The target is the tRNA(fMet)-specific endonuclease VapC from an unclassified Candidatus Bathyarchaeota, possibly a single domain of it: MRIALDTNVIVSHLKDDEFAEGTRSFLKWAKATKQSLLISEIVYSELYAGIELSADPRLEERRVQRFLAVNRIEVRLHGSLDVAKRSGRIYANYLTEVGAARERILPDFLVGAHAEIYGEVLATWNPKDFVKYLKVPVLTPTQITQRYSFKSEEP

The starting design is a 76-residue minibinder: DEEVLDKLIDNYKFKSSYEKYKVEQTMYRALHDIKEEYGDIDEKIMKDLLLKRFKKKFSKKSINYFVYKYFKDVYS

Modelled complex:
């Protein structure tokens, strides 16, 4: 299946935070089961912000690019206006619902719209940011691994 | 040094920087895969294995470039 990744999935590995083991187990599962992993240009941009803010940007860029290559993570370009149009529609629904209490910004909706168009599921450690507004499942890496490990045995 | 490397791959006229990126990531991944399969090997053996794997897609010149660019990093 095609699995779109949110930035926090990749960052959890890079920072070795409390989600890192879950991320690594998911990546091992995805490789063993030949899943297609992809990220949007927005995620790629956020990774480069982290590179530039690191103590050694050249070393960090190498770490990031090695991670993307070894784990077979494709940078999938937006390619057309479809992601832009869809993200705008999702954002309008959000703004209509929350009004002046808005806390979310347009880049999250671009990541979500990209996952709808190019993916079958969005992997994130914070599903609450997306679940209401997307037409594809939004799951943690652990939830994806658990849900689809048993489904591969069933048609 | 970067200018010298660009001249070595000048025969590869990519339509875009994205196409160049995809090819370079594919080759970087291939060197890692070969390391996982064969363990500690030298550059000559790596070139021979890559040539065999990609003989219809890449010239010897291009394989030499990818080994030059990635071999030390893969084995670091």
């Amino acid at each position: 299946m095609r699995i779109a990744l949110d930035t926090n999935v990749i960052v959890s590995h890079l920072k070795d935070d409390e989600f890192a083991e879950g991320t690594r187990s998911f990546l091992k599962w995805a490789k063993a089961t030949k899943q297609s992993l992809l990220i949007s240009e927005i995620v790629y941009s956020e990774l480069y912000a982290g590179i530039e803010l690191s103590a050694d940007p050249r070393l960090e860029e190498r770490r990031v690019q090695r991670f993307l290559a070894v784990n077979r993570i494709e940078v999938r370009l937006h390619g057309s206006l479809d992601v832009a149009k869809r993200s705008g529609r999702i954002y309008a629904n959000y703004l209509t619902e929350v009004g002046a209490a808005r806390e979310r910004i347009l880049p999250d909706f671009l990541v979500g719209a990209h996952a709808e168009i190019y993916g079958e599921v969005l992997a994130t450690w914070n599903p609450k940011d997306f679940v209401k507004y997307l037409k594809v499942p939004v799951l943690t890496p652990t939830q994806i691994t658990q849900r689809y490990s048993f489904k591969s045995e069933e048609p | 040094d970067e200018e010298v490397l660009d001249k070595l791959i000048d025969n590869y006229k990519f339509k875009s920087s994205y196409e160049k990126y995809k090819v370079e990531q594919t080759m970087y991944r291939a060197l890692h895969d070969i390391k996982e399969e064969y363990g500690d090997i030298d550059e000559k053996i790596m070139k021979d294995l890559l040539l065999k794997r990609f003989k219809k897609k890449f010239s010897k010149k291009s394989i030499n470039y990818f080994v030059y660019k990635y071999f030390k990093d893969v084995y670091s």

The site is a target helix carrying Arg62, Gln65, Arg66, Ala69 and Val70, followed by a loop running from Arg72 to Leu77, with Lys31 nearby. The binder lays helix 2 across this surface, and its Asp73 reaches in from helix 4. The structures and binding outcomes here are all predictions, with no experimental measurements behind them. Each variant is built on, and compared with, the best design so far, called the incumbent.

## Position 25 to lysine

The predicted verdict on p.Gln25Lys is strongly destabilizing for binding. The binder's Gln25 hydrogen-bonds to target Gln65 and rests against target Ala69, whereas the lysine variant has no reliable docked arrangement. Lysine cannot accept a hydrogen bond and brings positive charge to a basic surface, either of which could be the problem.

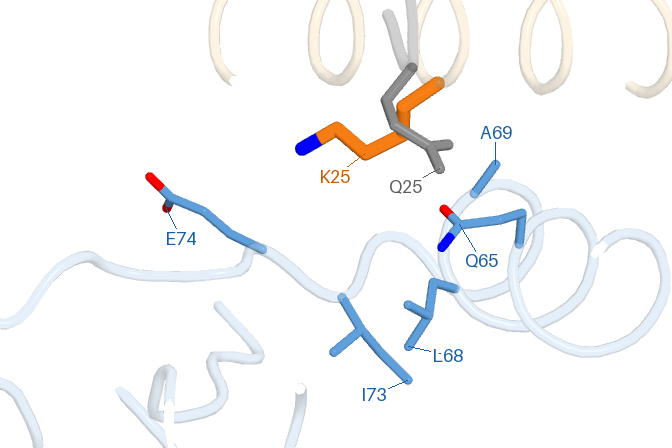
The p.Gln25Lys site, with the old side chain in gray, the new one in orange, and target Gln65, Ala69, Ile73 and their neighbors in blue. Only one of the repeated predictions is pictured each time, with dashes for its possible hydrogen bonds; only those that persist from model to model count as bonds in the text.

## Position 18 to phenylalanine

The p.Tyr18Phe variant is predicted to engage the target far less strongly than the incumbent. Binder Tyr18 hydrogen-bonds to the backbone of target Val75 and lies against target Leu77. Phenylalanine keeps the ring but lacks the hydroxyl, and the complex becomes uncertain, suggesting that the hydroxyl helps anchor the starting design.

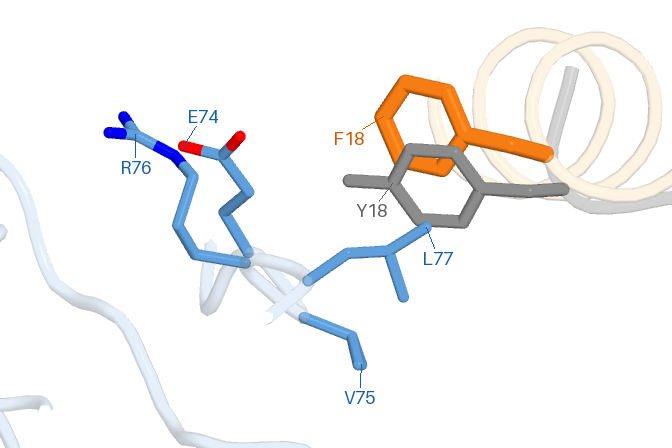
The p.Tyr18Phe variant laid onto the earlier pose, beside target Val75 and Leu77.

## Position 24 to tyrosine

Following p.Glu24Tyr, the binder is expected to hold the target more tightly, and this variant becomes the incumbent. Binder Glu24 has no steady partner, while the tyrosine packs against target Gln65. The binder also shifts, bringing its Glu2 into a salt bridge with target Arg66 and its Asp6 against target Arg62. These gains apparently outweigh losing the original hydrogen bonds of binder Tyr18, Tyr21 and Gln25.

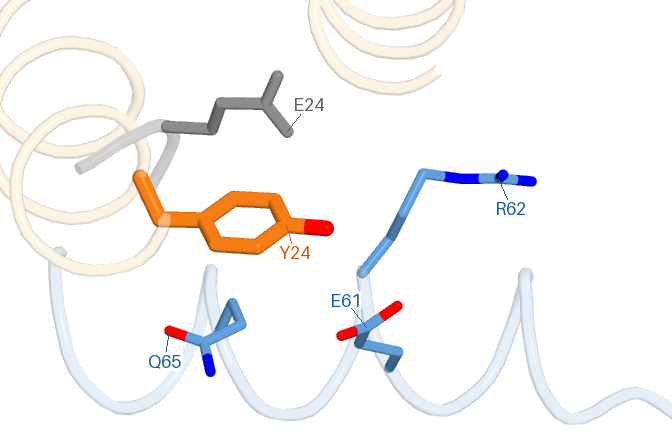
The p.Glu24Tyr site near target Glu61, Arg62 and Gln65, with the old binder laid onto the new pose.

## Position 25 to asparagine

The flag on p.Gln25Asn is a predicted affinity loss. In the incumbent, binder Gln25 touches target Ala69 and hydrogen-bonds to the backbone of target Ile73. Asparagine keeps only the Ala69 contact, probably because its amide sits a methylene too short to reach the backbone. The new contacts of binder Glu2 and Asp6 also disappear.

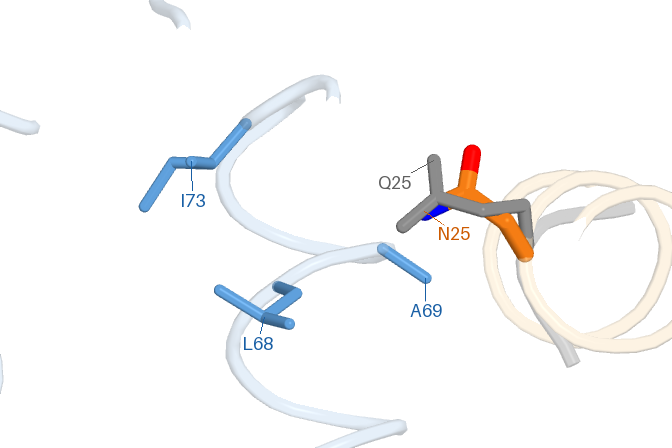
The p.Gln25Asn substitution beside target Leu68, Ala69 and Ile73.

## Position 36 to lysine

Relative to the incumbent, p.Glu36Lys is predicted to bind far worse. Binder Glu36 forms a salt bridge with target Lys31, and after the charge reversal the binder cannot be placed with confidence. The likely cause is that an attraction has become a repulsion.

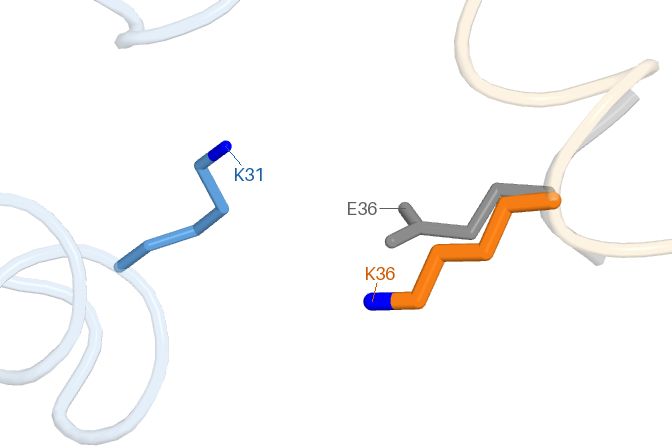
The p.Glu36Lys substitution next to target Lys31.

## Position 32 to aspartate

In the model, p.His32Asp strongly favors binding, and it joins Tyr24 in the incumbent. Binder His32 packs against target Val70, whereas aspartate forms salt bridges with target Lys31 and Arg72, a charge match that plausibly drives the gain. The binder moves as well: its Asp10, Tyr24 and Tyr28 meet target Arg58, Arg66 and Ala69 respectively, while its Glu2 and Tyr18 leave target Arg66 and Leu77.

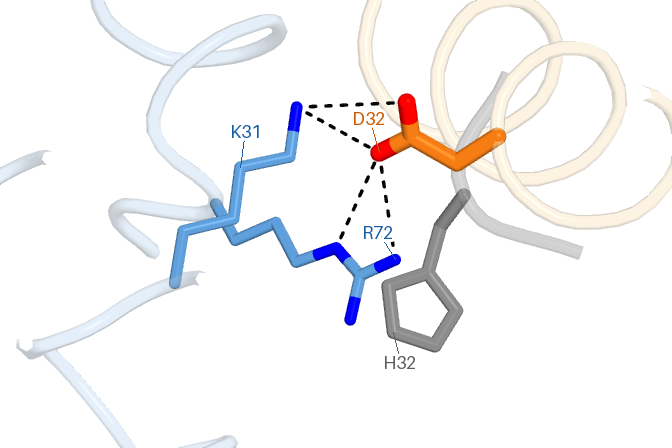
The p.His32Asp site with target Lys31 and Arg72, the old binder laid onto the new pose.

## Positions 32, 46, 68 and 73

For p.Asp32Tyr + p.Met46Phe + p.Tyr68Lys + p.Asp73Phe, the computed verdict is strongly destabilizing for binding. Binder Tyr32 trades the aspartate's salt bridges for a hydrogen bond to target Lys31 and packing against target Val70. Binder Phe73 loses the aspartate's hold on target Arg66 and Val70, and binder positions 46 and 68 make no lasting contact before or after. Stripping acids from a basic interface may be costly, but no single substitution can be blamed.

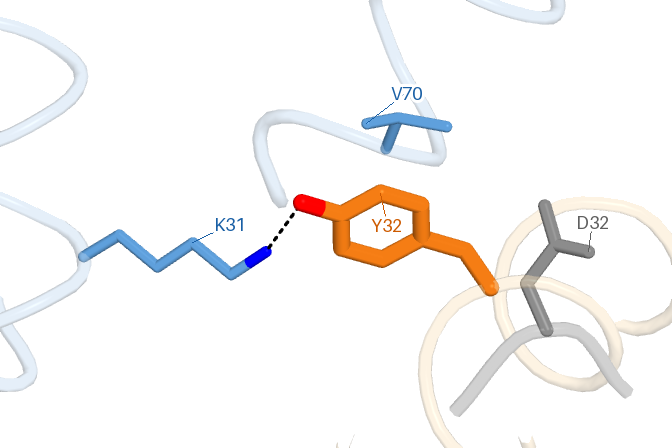
The p.Asp32Tyr site with target Lys31 and Val70, the old binder laid onto the new pose.

## Position 6 to glutamate

The p.Asp6Glu variant is modelled as engaging the target much less strongly than the incumbent. On binder helix 1, either acid packs against target Arg62 and forms a salt bridge with it, so the contacts do not explain the drop.

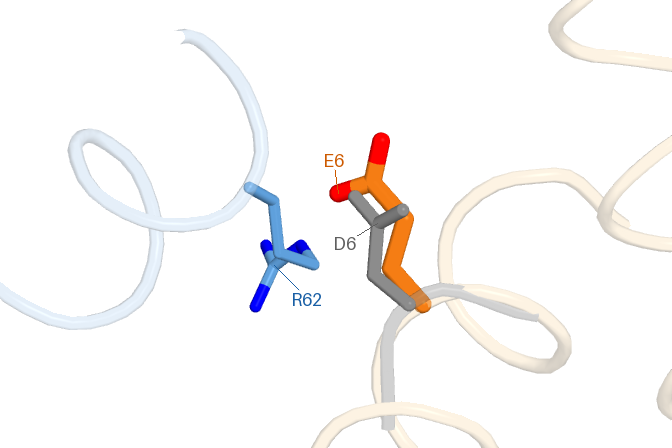
The p.Asp6Glu substitution beside target Arg62.

## Positions 20, 25, 29 and 36

Following p.Lys20Tyr + p.Gln25Glu + p.Arg29Ser + p.Glu36Ser, binding is expected to be far weaker. In the incumbent, binder Lys20 and Glu36 pair with target Glu61 and Lys34, binder Gln25 bonds to the target's Ile73 backbone, and binder Arg29 lies against target Arg72. The variant has no dependable pose. Disturbing polar contacts all along helix 2 is a plausible cause, though the effects cannot be separated.

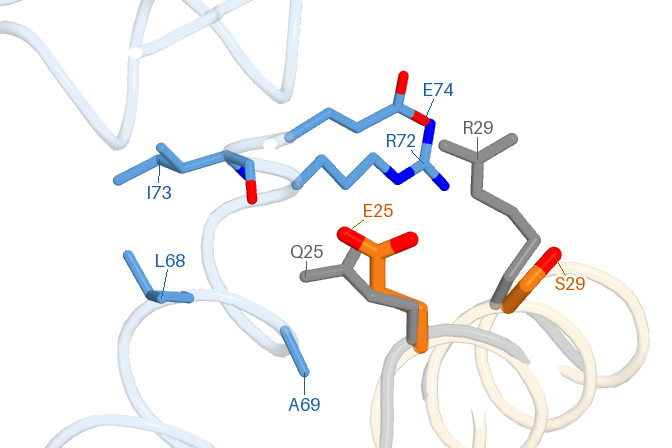
The p.Arg29Ser and p.Gln25Glu sites near target Ala69, Arg72 and Ile73, with the variant laid onto the earlier pose.

## Position 31 to glutamate

The flag on p.Leu31Glu is a large predicted affinity loss. Binder Leu31 has no consistent contact with the target, and glutamate gains a salt bridge to target Arg66. However, the binder shifts, and its Asp6 and Asp10 lose contacts around target Arg62 and Arg58. The new pairing may come at the expense of helix 1, or the leucine may support the binder's own fold.

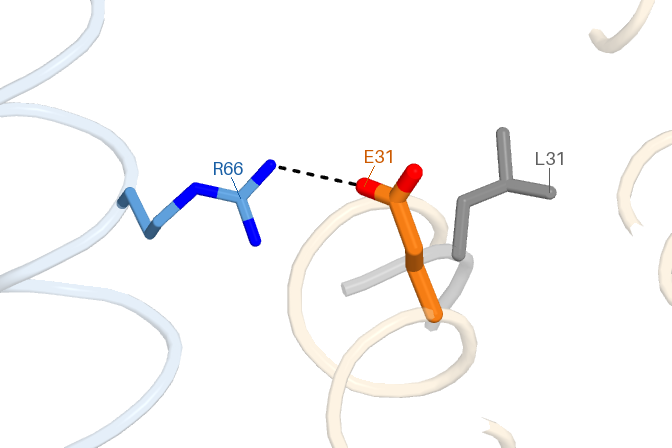
The p.Leu31Glu site with target Arg66, the old binder laid onto the new pose.

## Position 28 to phenylalanine

Relative to the incumbent, p.Tyr28Phe is computed to bind much worse. The binder's ring moves from target Ala69 and Val70 to Gln65 and Arg66. In the altered pose, binder Tyr24 leaves target Arg66 and binder Glu36 loses its bridge to target Lys34. New packing elsewhere, including binder Tyr18 against target Leu77, seems not to compensate in this sequence.

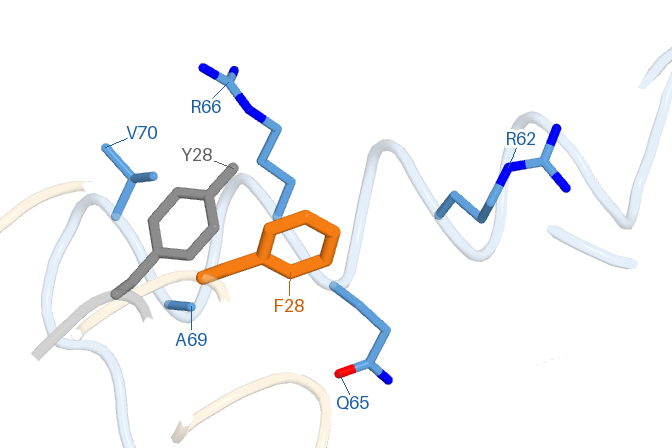
The p.Tyr28Phe substitution among target Arg62, Gln65, Arg66, Ala69 and Val70.

## Position 29 to tryptophan

Within the binding region, p.Arg29Trp is predicted to disfavor binding strongly. Binder Arg29 packs against target Arg72 despite their like charges, yet removing that repulsion with tryptophan leaves no well-defined complex. The rigid indole may be too bulky for a place that a flexible arginine can occupy.

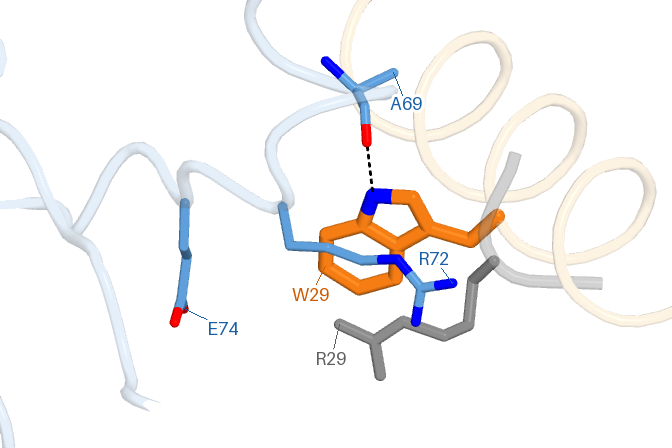
The p.Arg29Trp substitution near target Ala69, Arg72 and Glu74.

## Position 21 to histidine

The modelled verdict on p.Tyr21His is strongly destabilizing for binding. Binder Tyr21 packs against target Val75 and hydrogen-bonds to its backbone. Histidine keeps the packing but bonds to target Tyr44 and Gln65 instead, and binder Glu36 loses target Lys34. The longer tyrosine's reach to the loop backbone appears to be worth more than these replacements.

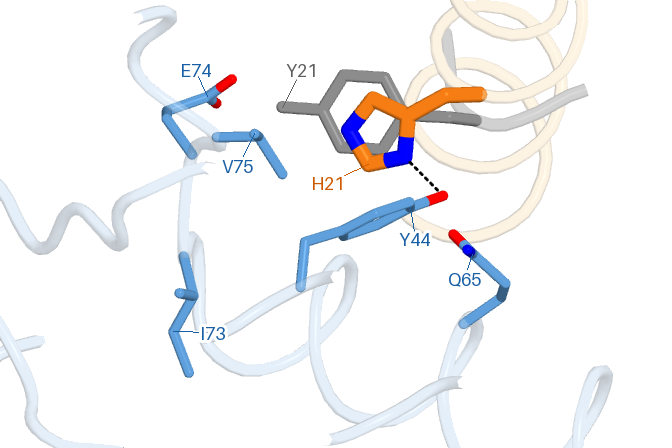
The p.Tyr21His substitution with target Tyr44, Gln65 and Val75.

## Position 20 to histidine

The p.Lys20His variant is predicted to engage the target far less strongly than the incumbent. Binder Lys20 forms a salt bridge with target Glu61, while histidine, shorter and mostly uncharged, finds no steady partner. Losing that tether may explain why the binder shifts and its Asp6 and Asp10 give up contacts with target Arg62 and Arg58.

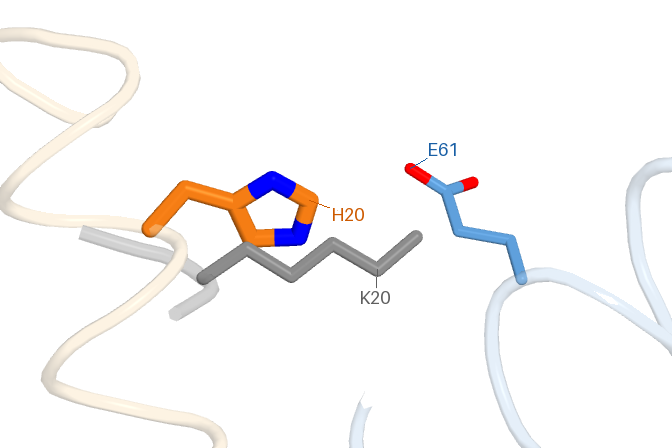
The p.Lys20His substitution beside target Glu61.

## Positions 10, 28, 36 and 73

Following p.Asp10Gln + p.Tyr28Glu + p.Glu36Trp + p.Asp73Gln, the binder is expected to bind far less tightly. Its Asp10, Glu36 and Asp73 pair with target Arg62, Lys34 and Arg66 in the incumbent, and its Tyr28 covers target Ala69 and Val70. No convincing docking emerges for the variant. The lost acids and the charge placed over a nonpolar patch could both contribute.

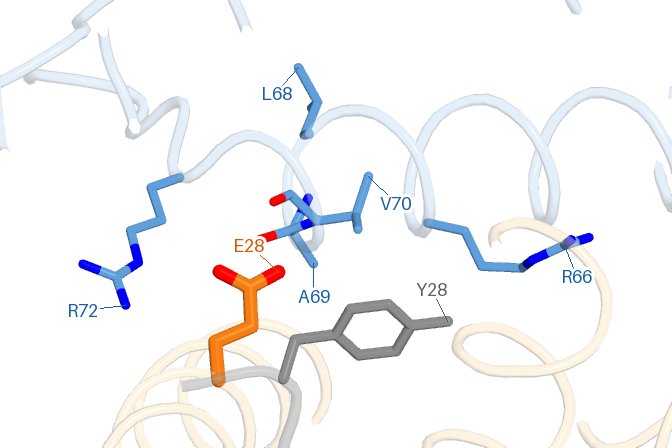
The p.Tyr28Glu site near target Arg66, Ala69 and Val70, with the variant laid onto the earlier pose.

## Positions 28, 32, 62 and 69

The flag on p.Tyr28Phe + p.Asp32Tyr + p.Ser62Leu + p.Lys69Val is a predicted affinity gain, and all four substitutions are kept. Binder Phe28 leaves target Ala69 and Val70 for Arg62, Gln65 and Arg66. Binder Tyr32 gives up the aspartate's salt bridges to cover target Arg66 and Val70, while binder Asp33 picks up target Arg72. Binder Val69 touches target Arg62 and removes a positive charge from beside target Arg66. Binder position 62 stays out of steady contact, and its Asp6 and Asp10 lose their bridges to target Arg62 as the pose changes.

Both Phe28 and Tyr32 appear earlier in binders with much weaker predicted binding. The rings may fit better together, or benefit from Val69, but the gain belongs to the set.

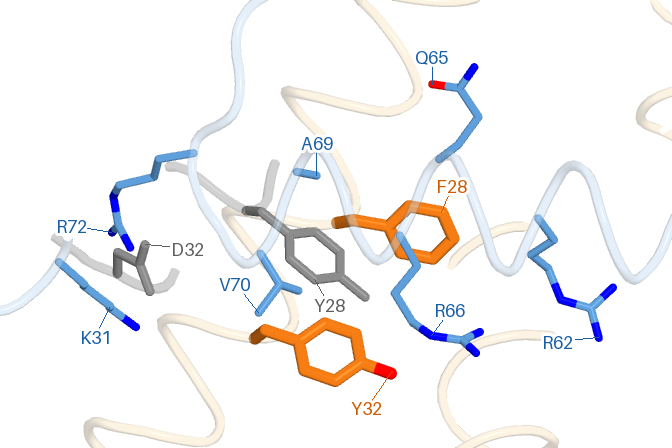
The p.Tyr28Phe and p.Asp32Tyr substitutions with target Arg62, Gln65, Arg66, Val70 and Arg72.

## What the target wants

The overall best design carries p.Glu24Tyr + p.Tyr28Phe + p.His32Tyr + p.Ser62Leu + p.Lys69Val. It has a confidently modelled interface and is predicted to bind far better than the start.

Its sequence is: DEEVLDKLIDNYKFKSSYEKYKVYQTMFRALYDIKEEYGDIDEKIMKDLLLKRFKKKFSKKLINYFVYVYFKDVYS

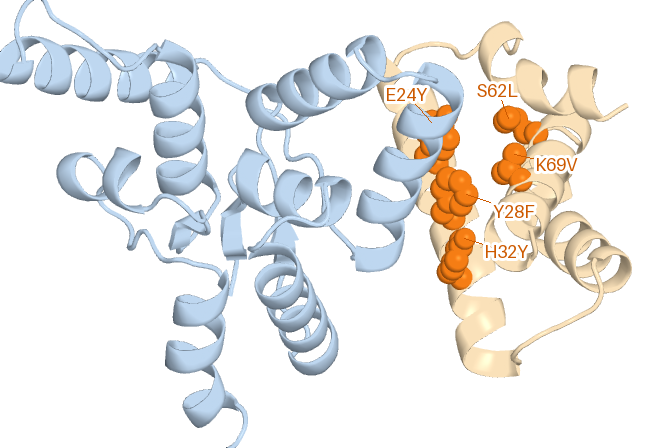
The whole final complex, with the target pale blue, the binder pale orange and side chains that differ from the start as orange spheres.

The predictions favor an aromatic face on binder helix 2. Its Tyr18 and Tyr21 meet the target loop at Leu77 and Val75, and its rings at 24, 28 and 32 cover the target helix from Arg62 to Val70. Aspartate is an alternative at binder position 32 alongside Tyr28. Binder Tyr21 and Gln25 appear to need their full length to hydrogen-bond to the loop backbone.

Around that face, the predictions favor complementary charges. Binder Asp10, Asp33 and Glu36 pair with target Arg58, Arg72 and Lys31, binder Asp73 with target Arg62 and Arg66, and binder Lys20 with target Glu61.

On the binder, they argue against lysine at 25 or 36, histidine at 20 or 21, tryptophan at 29 and glutamate at 31. Even conservative substitutions at 6, 18, 25 and 28 lower predicted binding when made alone, and Phe28 is favored only in combination, so judge each side chain together with its neighbors and the pose they produce.